Mutations in a minibinder against an Acinetobacter SMEK domain-containing protein

The target is a SMEK domain-containing protein from Acinetobacter radioresistens, possibly a single domain of it.

Target sequence: MNNEIIMGQIKRALGSLSFEVSMSTSLNQLSINVHAEQFFVELLNELFNYNLVNTNFEEQNAASIDLLDEDNRIAIQVTSDSSLNKVRQTLNKFCERNFNKKVDRLIILNLIKKTKHKEVTLGETDFKVNLKEDIWDYTDLLAEINNLEIDKLIQIHELINKHLNPRV

Starting binder, 65 residues: QLSPNDSILISLFYRAASGERDVFTYEYPPSVTERHVRHVVREGREFYPELDVTIDGPVVRIRRN

Predicted complex (target, then binder):
Amino acid sequence: MNNEIIMGQIKRALGSLSFEVSMSTSLNQLSINVHAEQFFVELLNELFNYNLVNTNFEEQNAASIDLLDEDNRIAIQVTSDSSLNKVRQTLNKFCERNFNKKVDRLIILNLIKKTKHKEVTLGETDFKVNLKEDIWDYTDLLAEINNLEIDKLIQIHELINKHLNPRV
Amino acid sequence: QLSPNDSILISLFYRAASGERDVFTYEYPPSVTERHVRHVVREGREFYPELDVTIDGPVVRIRRN
């Protein structure tokens, strides 16, 4: 009852963000600004109980955010580019900087709908990305949010209201 | 960076889906092509399939079903 109302508000707010990202991408424009970095750090940490910090792998106005949690041994790249080439570039840079020695898993989180791939891994024998399990999109985030208890759902909703302005 | 007209339309989709009003109407200026408006509307329908969106000349109407 109260869950359904709050979940609906969260879905619409994230939908508005994804709509904006999709339009920016189709117009060949930057889609993620630097001001959204703190939102994704807080959202992903709250949702998954991680201790992610922004590592700033890409310091220019690139459409991506690099997040690292050495305690849980996970890295997350948030991006508006769903292409396989972006995944390959991210993995190569990740390994070049020796982050493959600090974590066990690299996740690529697309803010738009992810591209469907056949079962394929990328990477070398010492560090691989499973394109079926390690590539997430915004709908995977919504599915995780939908599983939350009411208290956590309220916290996510407050995070969204704090950082996002879907009403223009 | 998105144009002001695109930002307004994106916002109207969100506001309609949120139930702020039964109908939102937006008249885009002549400088915006019909092709561009159809593109924005097509994208908006995918994110908000519960909305009934029509285009009549320069006018976009957005309604909750």
């Amino acid at each position: 009852m109260n869950n359904e109302i709050i979940m609906g508000q969260i879905k619409r707010a994230l939908g508005s963000l994804s709509f904006e990202v999709s339009m920016s991408t189709s117009l060949n424009q930057l889609s993620i600004n630097v001001h959204a970095e703190q939102f994704f750090v807080e959202l992903l940490n709250e949702l998954f109980n991680y201790n992610l910090v922004n590592t700033n792998f890409e310091e220019q106005n690139a459409a991506s955010i690099d997040l690292l949690d050495e305690d849980n041994r996970i890295a997350i790249q948030v991006t508006s580019d769903s292409s396989l080439n972006k995944v390959r570039q991210t993995l190569n840079k990740f390994c070049e900087r020796n982050f493959n020695k600090k974590v066990d898993r690299l996740i690529i989180l697309n803010l738009i709908k992810k591209t469907k791939h056949k079962e394929v891994t990328l990477g070398e024998t010492d560090f691989k990305v499973n394109l079926k399990e390690d590539i997430w999109d915004y709908t995977d985030l919504l599915a995780e949010i939908n599983n939350l208890e009411i208290d956590k759902l309220i916290q996510i909703h407050e995070l969204i209201n704090k950082h996002l302005n879907p009403r223009v | 960076q998105l144009s002001p007209n695109d930002s307004i339309l994106i916002s109207l989709f969100y506001r309609a889906a949120s139930g702020e009003r039964d109908v939102f109407t937006y008249e885009y200026p002549p400088s915006v092509t019909e092709r561009h408006v159809r593109h924005v509307v097509r994208e908006g329908r995918e994110f908000y399939p519960e909305l009934d969106v029509t285009i009549d000349g320069p006018v976009v109407r957005i309604r909750r079903n």

The site comprises a helical stretch of the target from Arg12 to Met23, the following loop, nearby Tyr138 and the C-terminal tail, Pro166 to Val168. The binder meets it mainly through two helices. All structures here are computed models, and all binding outcomes are predictions drawn from them, not measurements. Each trial is compared with the baseline, the best design up to that point.

Trial 1. Where E20R is made, predicted affinity slips. Binder Glu20, in a loop, forms a salt bridge with target Arg167, and the variant has no reliable bound arrangement. Arginine probably turns that attraction into repulsion.

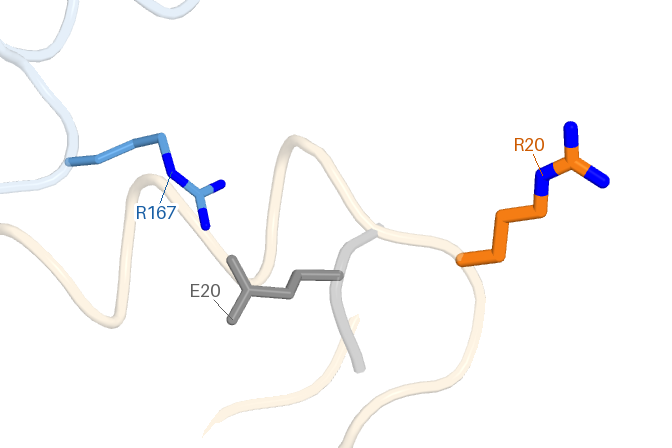
E20R overlaid on the baseline pose near target Arg167, with the old side chain gray, the new one orange and target residues blue. Only one of the repeated predictions is pictured each time, with dashes for its possible hydrogen bonds; the text counts only contacts that most of the models share.

Trial 2. The binder with S11M + E43F is a weaker predicted hit than the baseline. Binder Ser11, in helix 1, only grazes the target's tail, while Glu43, in helix 2, rests against target Phe19 and Met23 and hydrogen-bonds to Ser22. Phenylalanine cannot make that bond, but the variant cannot be placed confidently and neither mutation can be singled out.

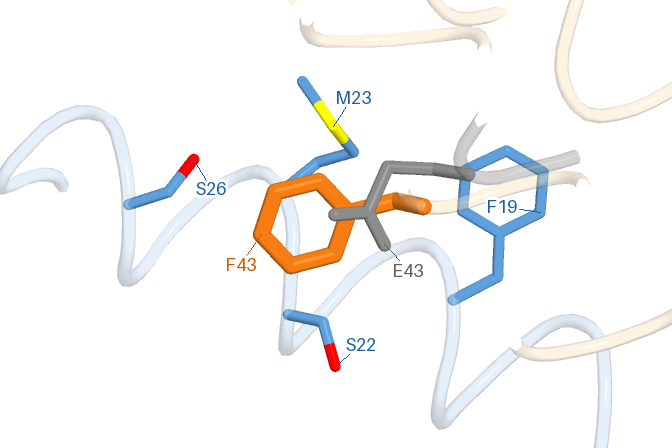
E43F beside target Phe19, Ser22, Met23 and Ser26.

Trial 3. In this model, R35E + P58N appears to leave the binder worse at binding. Neither Arg35, in its second helix, nor Pro58, in a loop, touches the target consistently, yet the complex becomes uncertain. The contacts do not explain this.

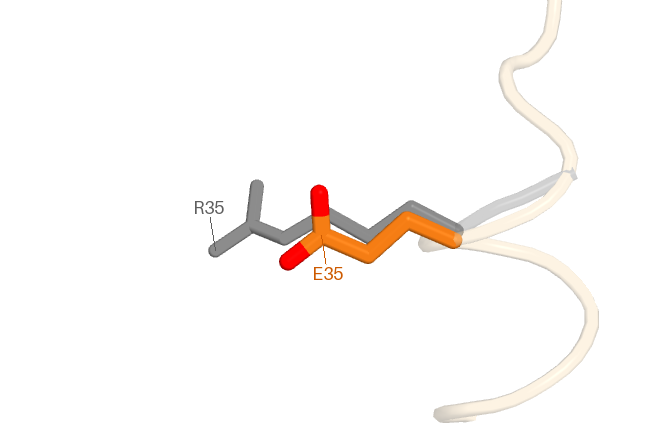
R35E, with no target residue close enough to draw.

Trial 4. As computed, L2Q + V40E appears to compromise binding. Binder Leu2 lies against target Glu20 and Met23, with a backbone hydrogen bond to Gln29, and binder Val40 also touches Met23. No dependable pose emerges, plausibly because both mutations put polar groups around a hydrophobic methionine.

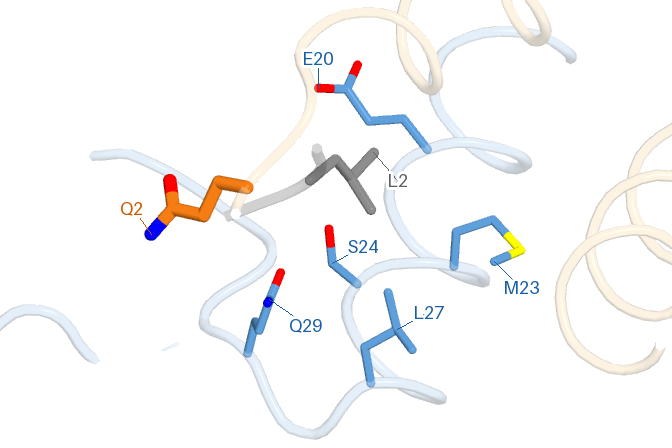
L2Q overlaid on the baseline pose near target Glu20, Met23, Ser24, Leu27 and Gln29.

Trial 5. With F47H, predicted affinity climbs sharply. Binder Phe47, in helix 2, contacts target Ser18, Phe19, Ser22 and Tyr138. Histidine instead sits against Gly15, Ser18 and Phe19, hydrogen-bonding to Ser18 and the Phe19 backbone. A smaller, polar ring seems to suit this patch by satisfying groups that phenylalanine can only cover. F47H enters the baseline.

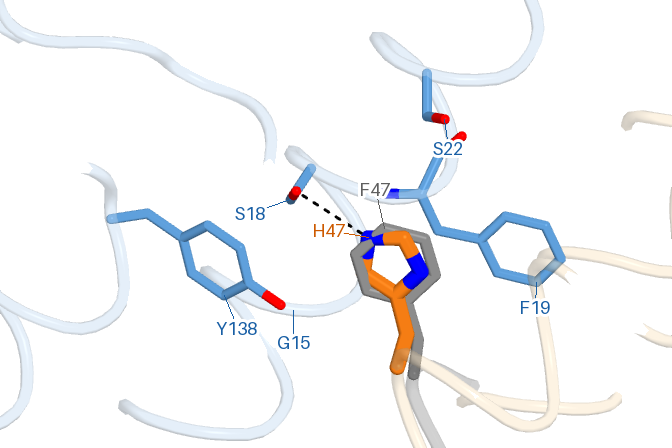
F47H among target Gly15, Ser18, Phe19, Ser22 and Tyr138.

Trial 6. The binder carrying S11D is a weaker predicted hit. In the current baseline, binder Ser11 hydrogen-bonds to the backbone of target Arg167, whereas aspartate merely brushes Pro166. The bonds from binder Gln1 to target Gln29 and binder Ser18 to target Arg12 also disappear, as does the close approach of binder Arg15 to the like-charged Arg167. Aspartate may be a poor substitute because it cannot donate a hydrogen bond as serine does.

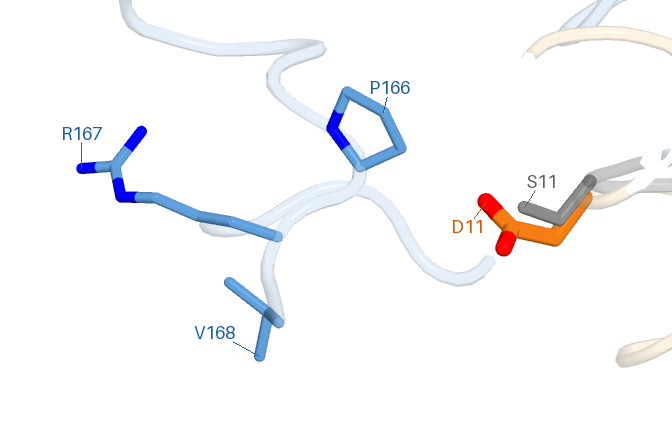
S11D beside target Pro166, Arg167 and Val168.

Trial 7. In the model, S18W appears to leave the binder far worse at binding. Binder Ser18, in helix 1, hydrogen-bonds to target Arg12, and the variant finds no convincing position on the target. Tryptophan removes the hydroxyl and is probably too bulky here.

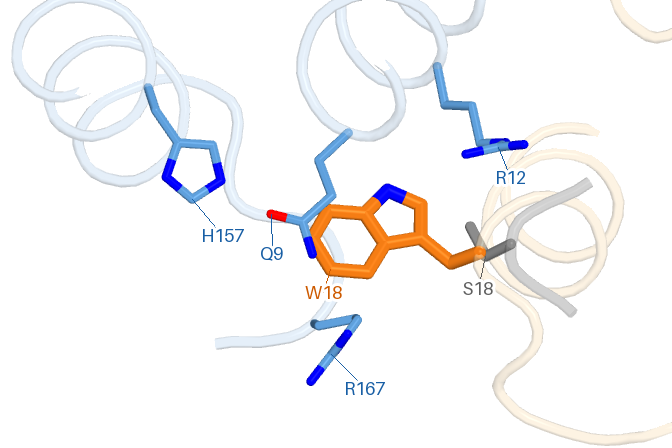
S18W near target Gln9, Arg12, His157 and Arg167.

Trial 8. By prediction, S11P appears to compromise binding. The bond from binder Ser11 to the target Arg167 backbone gives way to a faint contact with Val168. Bonds from binder Gln1 and His39 to target Gln29 and Ser26, respectively, are lost too. Proline offers no donor and may also distort helix 1.

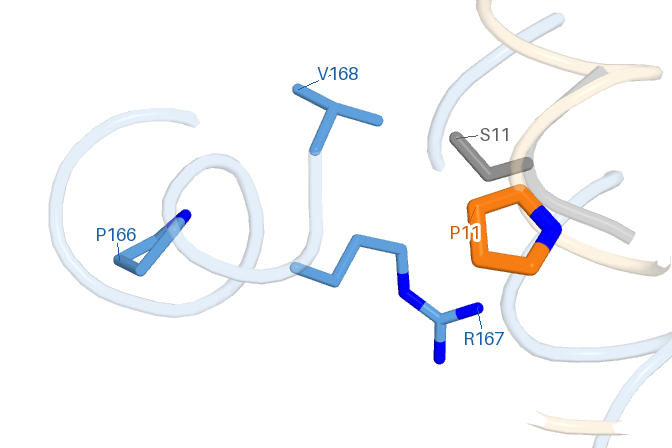
S11P beside target Pro166, Arg167 and Val168.

Trial 9. Where D6L is made, predicted affinity falls steeply. Binder Asp6 has only marginal contact with target Leu27, and the leucine variant yields no trustworthy complex. So small a contact does not account for the loss, although aspartate may help stabilize the start of helix 1.

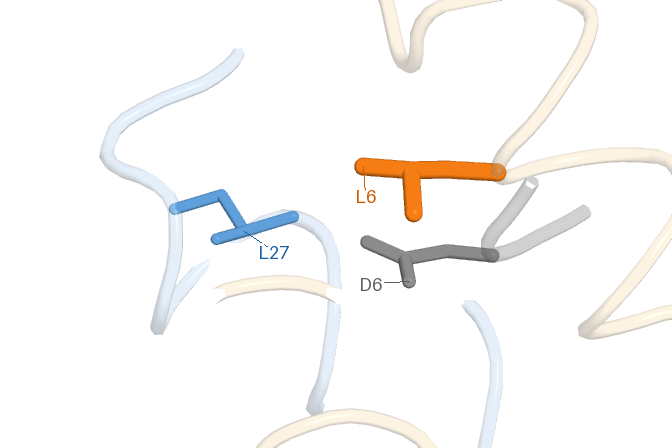
D6L near target Leu27.

Trial 10. The binder with H39R + E46K is a stronger predicted hit. In helix 2, Arg39 keeps the contact His39 has with target Met23 but drops the hydrogen bond to Ser26. Position 46 has no persistent contact before or after, while binder Ile10 gains one with target Glu20. Added positive charge might complement that glutamate, but no new salt bridge appears and neither mutation can be credited alone. Both are carried forward.

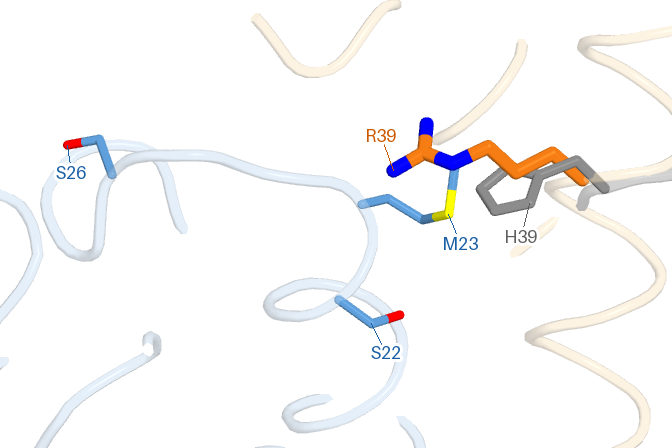
H39R beside target Ser22, Met23 and Ser26.

Trial 11. In this model, E27R + Y48F appears to leave the binder much worse at binding. Its position 27, on a strand, makes no lasting target contact with either residue. Binder Tyr48, in a loop, touches target Arg12 and hydrogen-bonds to the Arg12 and Ser16 backbones. Phenylalanine contacts Arg12, Gly15, Ser16 and Phe19 but makes neither bond, and binder Ser11 loses its bond, now to the target Pro166 backbone. The missing hydroxyl is a likely contributor, though it is not tested alone.

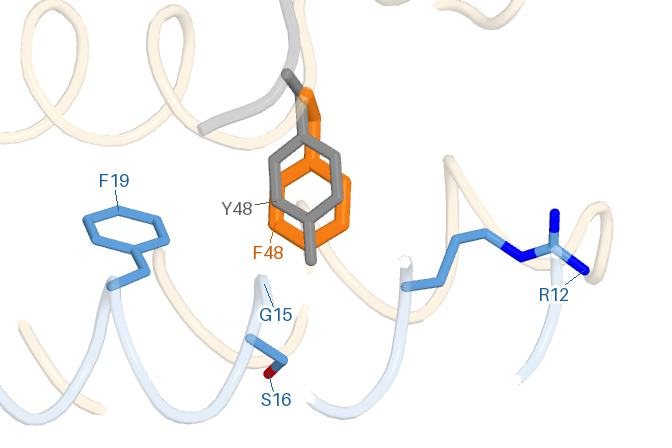
Y48F among target Arg12, Gly15, Ser16 and Phe19.

Trial 12. As computed, H36Y appears to compromise binding severely. Binder His36, in helix 2, only skims target Met23, and with tyrosine the pose becomes unreliable. The larger ring may crowd the interface, but the contacts give no clear reason.

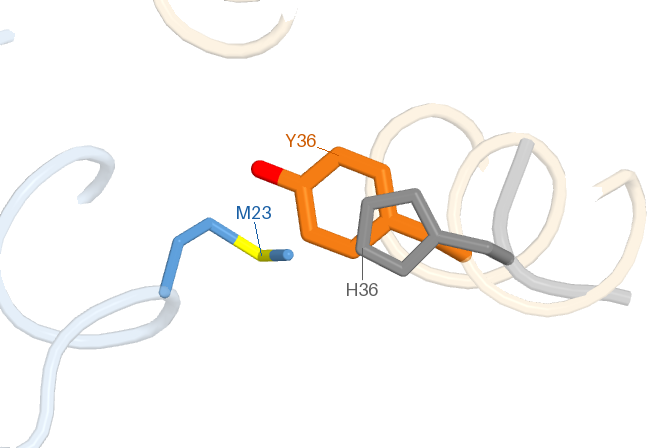
H36Y overlaid on the baseline pose near target Met23.

Trial 13. With Q1V + Y48N, predicted affinity drops markedly, and no credible pose is found. Binder Gln1 now makes only glancing contact with target Met23 and Thr25. Asparagine at binder position 48 is polar but probably too short to reproduce tyrosine's bonds to the target Arg12 and Ser16 backbones. A contribution from Q1V cannot be excluded.

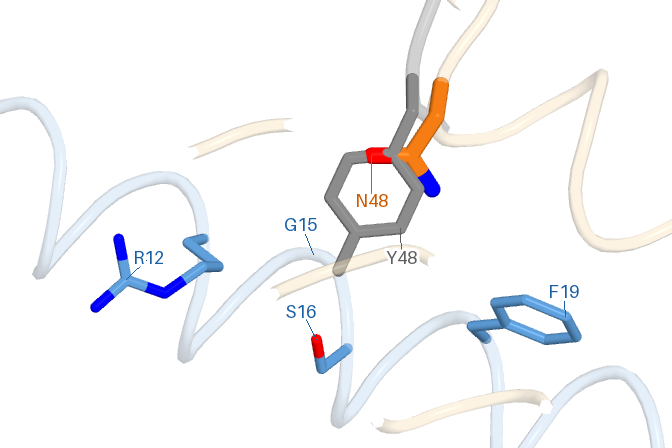
Y48N near target Arg12, Gly15, Ser16 and Phe19.

Trial 14. The binder with E27R alone is a weaker predicted hit. Neither side chain engages the target steadily, so contacts leave the result unexplained. The loss is smaller than in trial 11, suggesting that Y48F adds a penalty of its own there.

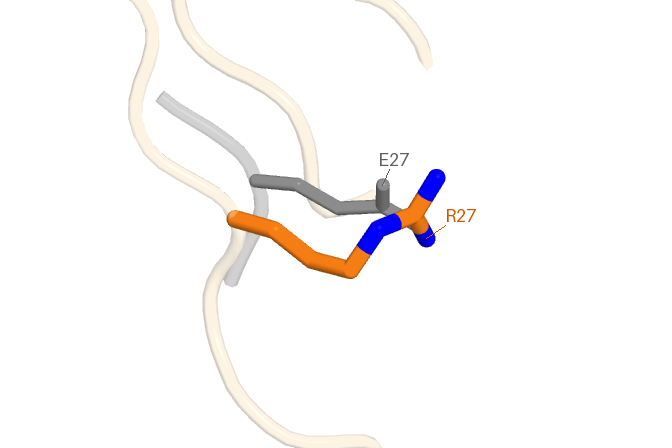
E27R, with no target residue close enough to draw.

Trial 15. In the model, Y14W appears to leave the binder worse at binding. Binder Tyr14, in helix 1, lies among target Arg12, Ser16, Pro166 and Arg167. Tryptophan adds Ala13, Leu164 and Asn165 but gives up Arg167. Binder Ser11 also loses its bond to Pro166, and binder Glu20 its salt bridge with Arg167. The larger ring may displace the target's tail.

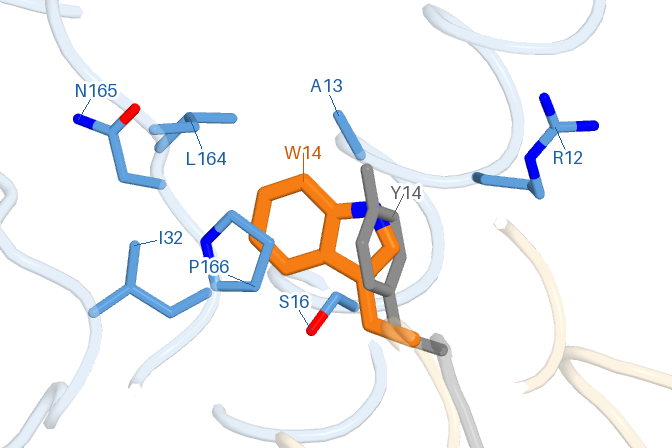
Y14W among target Arg12, Ala13, Ser16, Leu164, Asn165 and Pro166.

Trial 16. By prediction, S7I appears to boost binding. Binder Ser7, early in helix 1, scarcely reaches target Val168, whereas isoleucine packs against it, and binder Leu2 gains contact with target Ser24. A branched hydrophobic side chain plausibly gives the terminal valine a better surface to rest on. S7I joins the baseline.

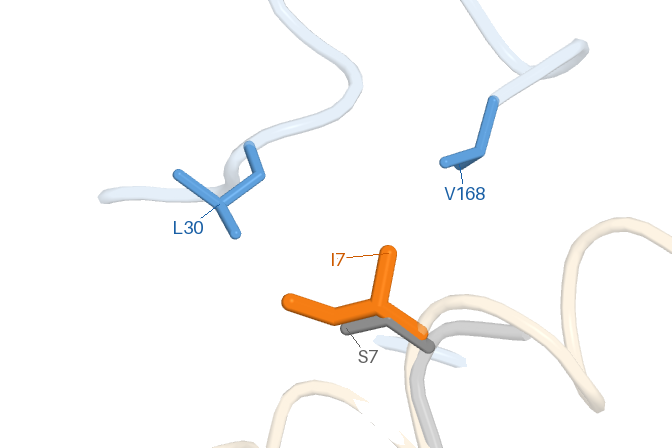
S7I near target Leu30 and Val168.

Trial 17. Where H47F is made, predicted affinity falls sharply. The restored phenylalanine again contacts target Ser18, Phe19, Ser22 and Tyr138, without histidine's hydrogen bonds. Binder Gln1 gains contact with target Gln29, but binder Ser11 loses a bond to the target Val168 backbone. The reversal supports the inference that this position benefits from a polar ring.

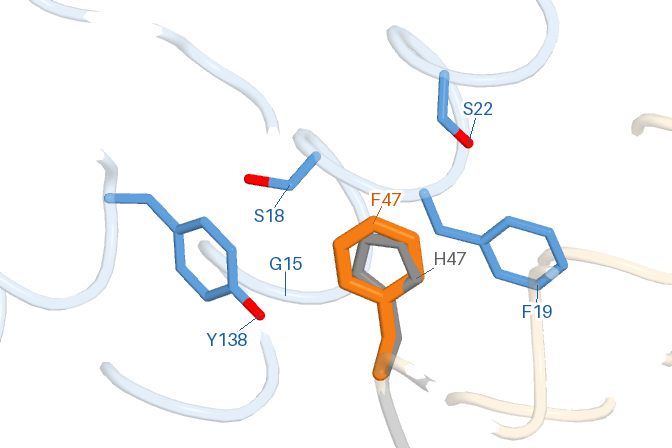
H47F among target Gly15, Ser18, Phe19, Ser22 and Tyr138.

The best design overall is that of trial 16, carrying S7I + H39R + E46K + F47H. It is predicted to bind far better than the starting binder, with a confidently modelled interface.

Final sequence: QLSPNDIILISLFYRAASGERDVFTYEYPPSVTERHVRRVVREGRKHYPELDVTIDGPVVRIRRN

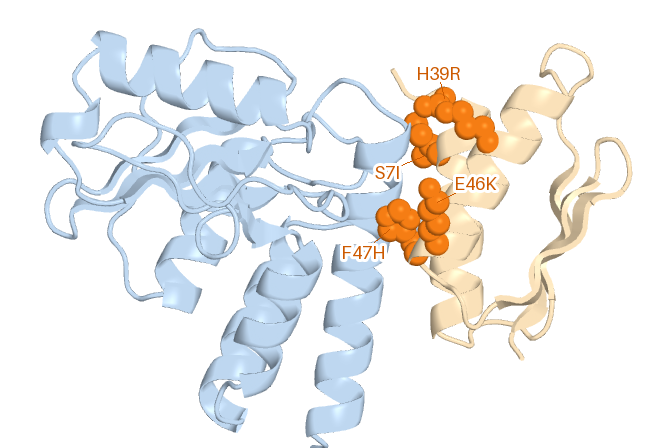
The final complex, with the target pale blue, the binder pale orange and side chains that differ from the start as orange spheres.

Along the target helix, the predictions favor precisely placed hydrogen bonds: binder His47 to target Ser18 and Phe19, binder Tyr48 to the Arg12 and Ser16 backbones, and a small binder Ser18 to Arg12. Target Phe19 and Met23 are covered by the binder's hydrophobic Leu2, Ile10, Phe13 and Val40, together with Arg39 and Glu43, the latter also bonding to target Ser22. Arg39 is supported only in combination with Lys46.

Against the target's tail, the models favor a hydrophobic residue at binder position 7, a small hydrogen-bond donor at 11, tyrosine at 14 and an acid at 20. They disfavor larger rings at 14, 18 and 36, rings without polar groups at 47 and probably 48, and positive charge at 20. Binder Asp6 and Glu27 also seem worth keeping despite having little or no contact with the target.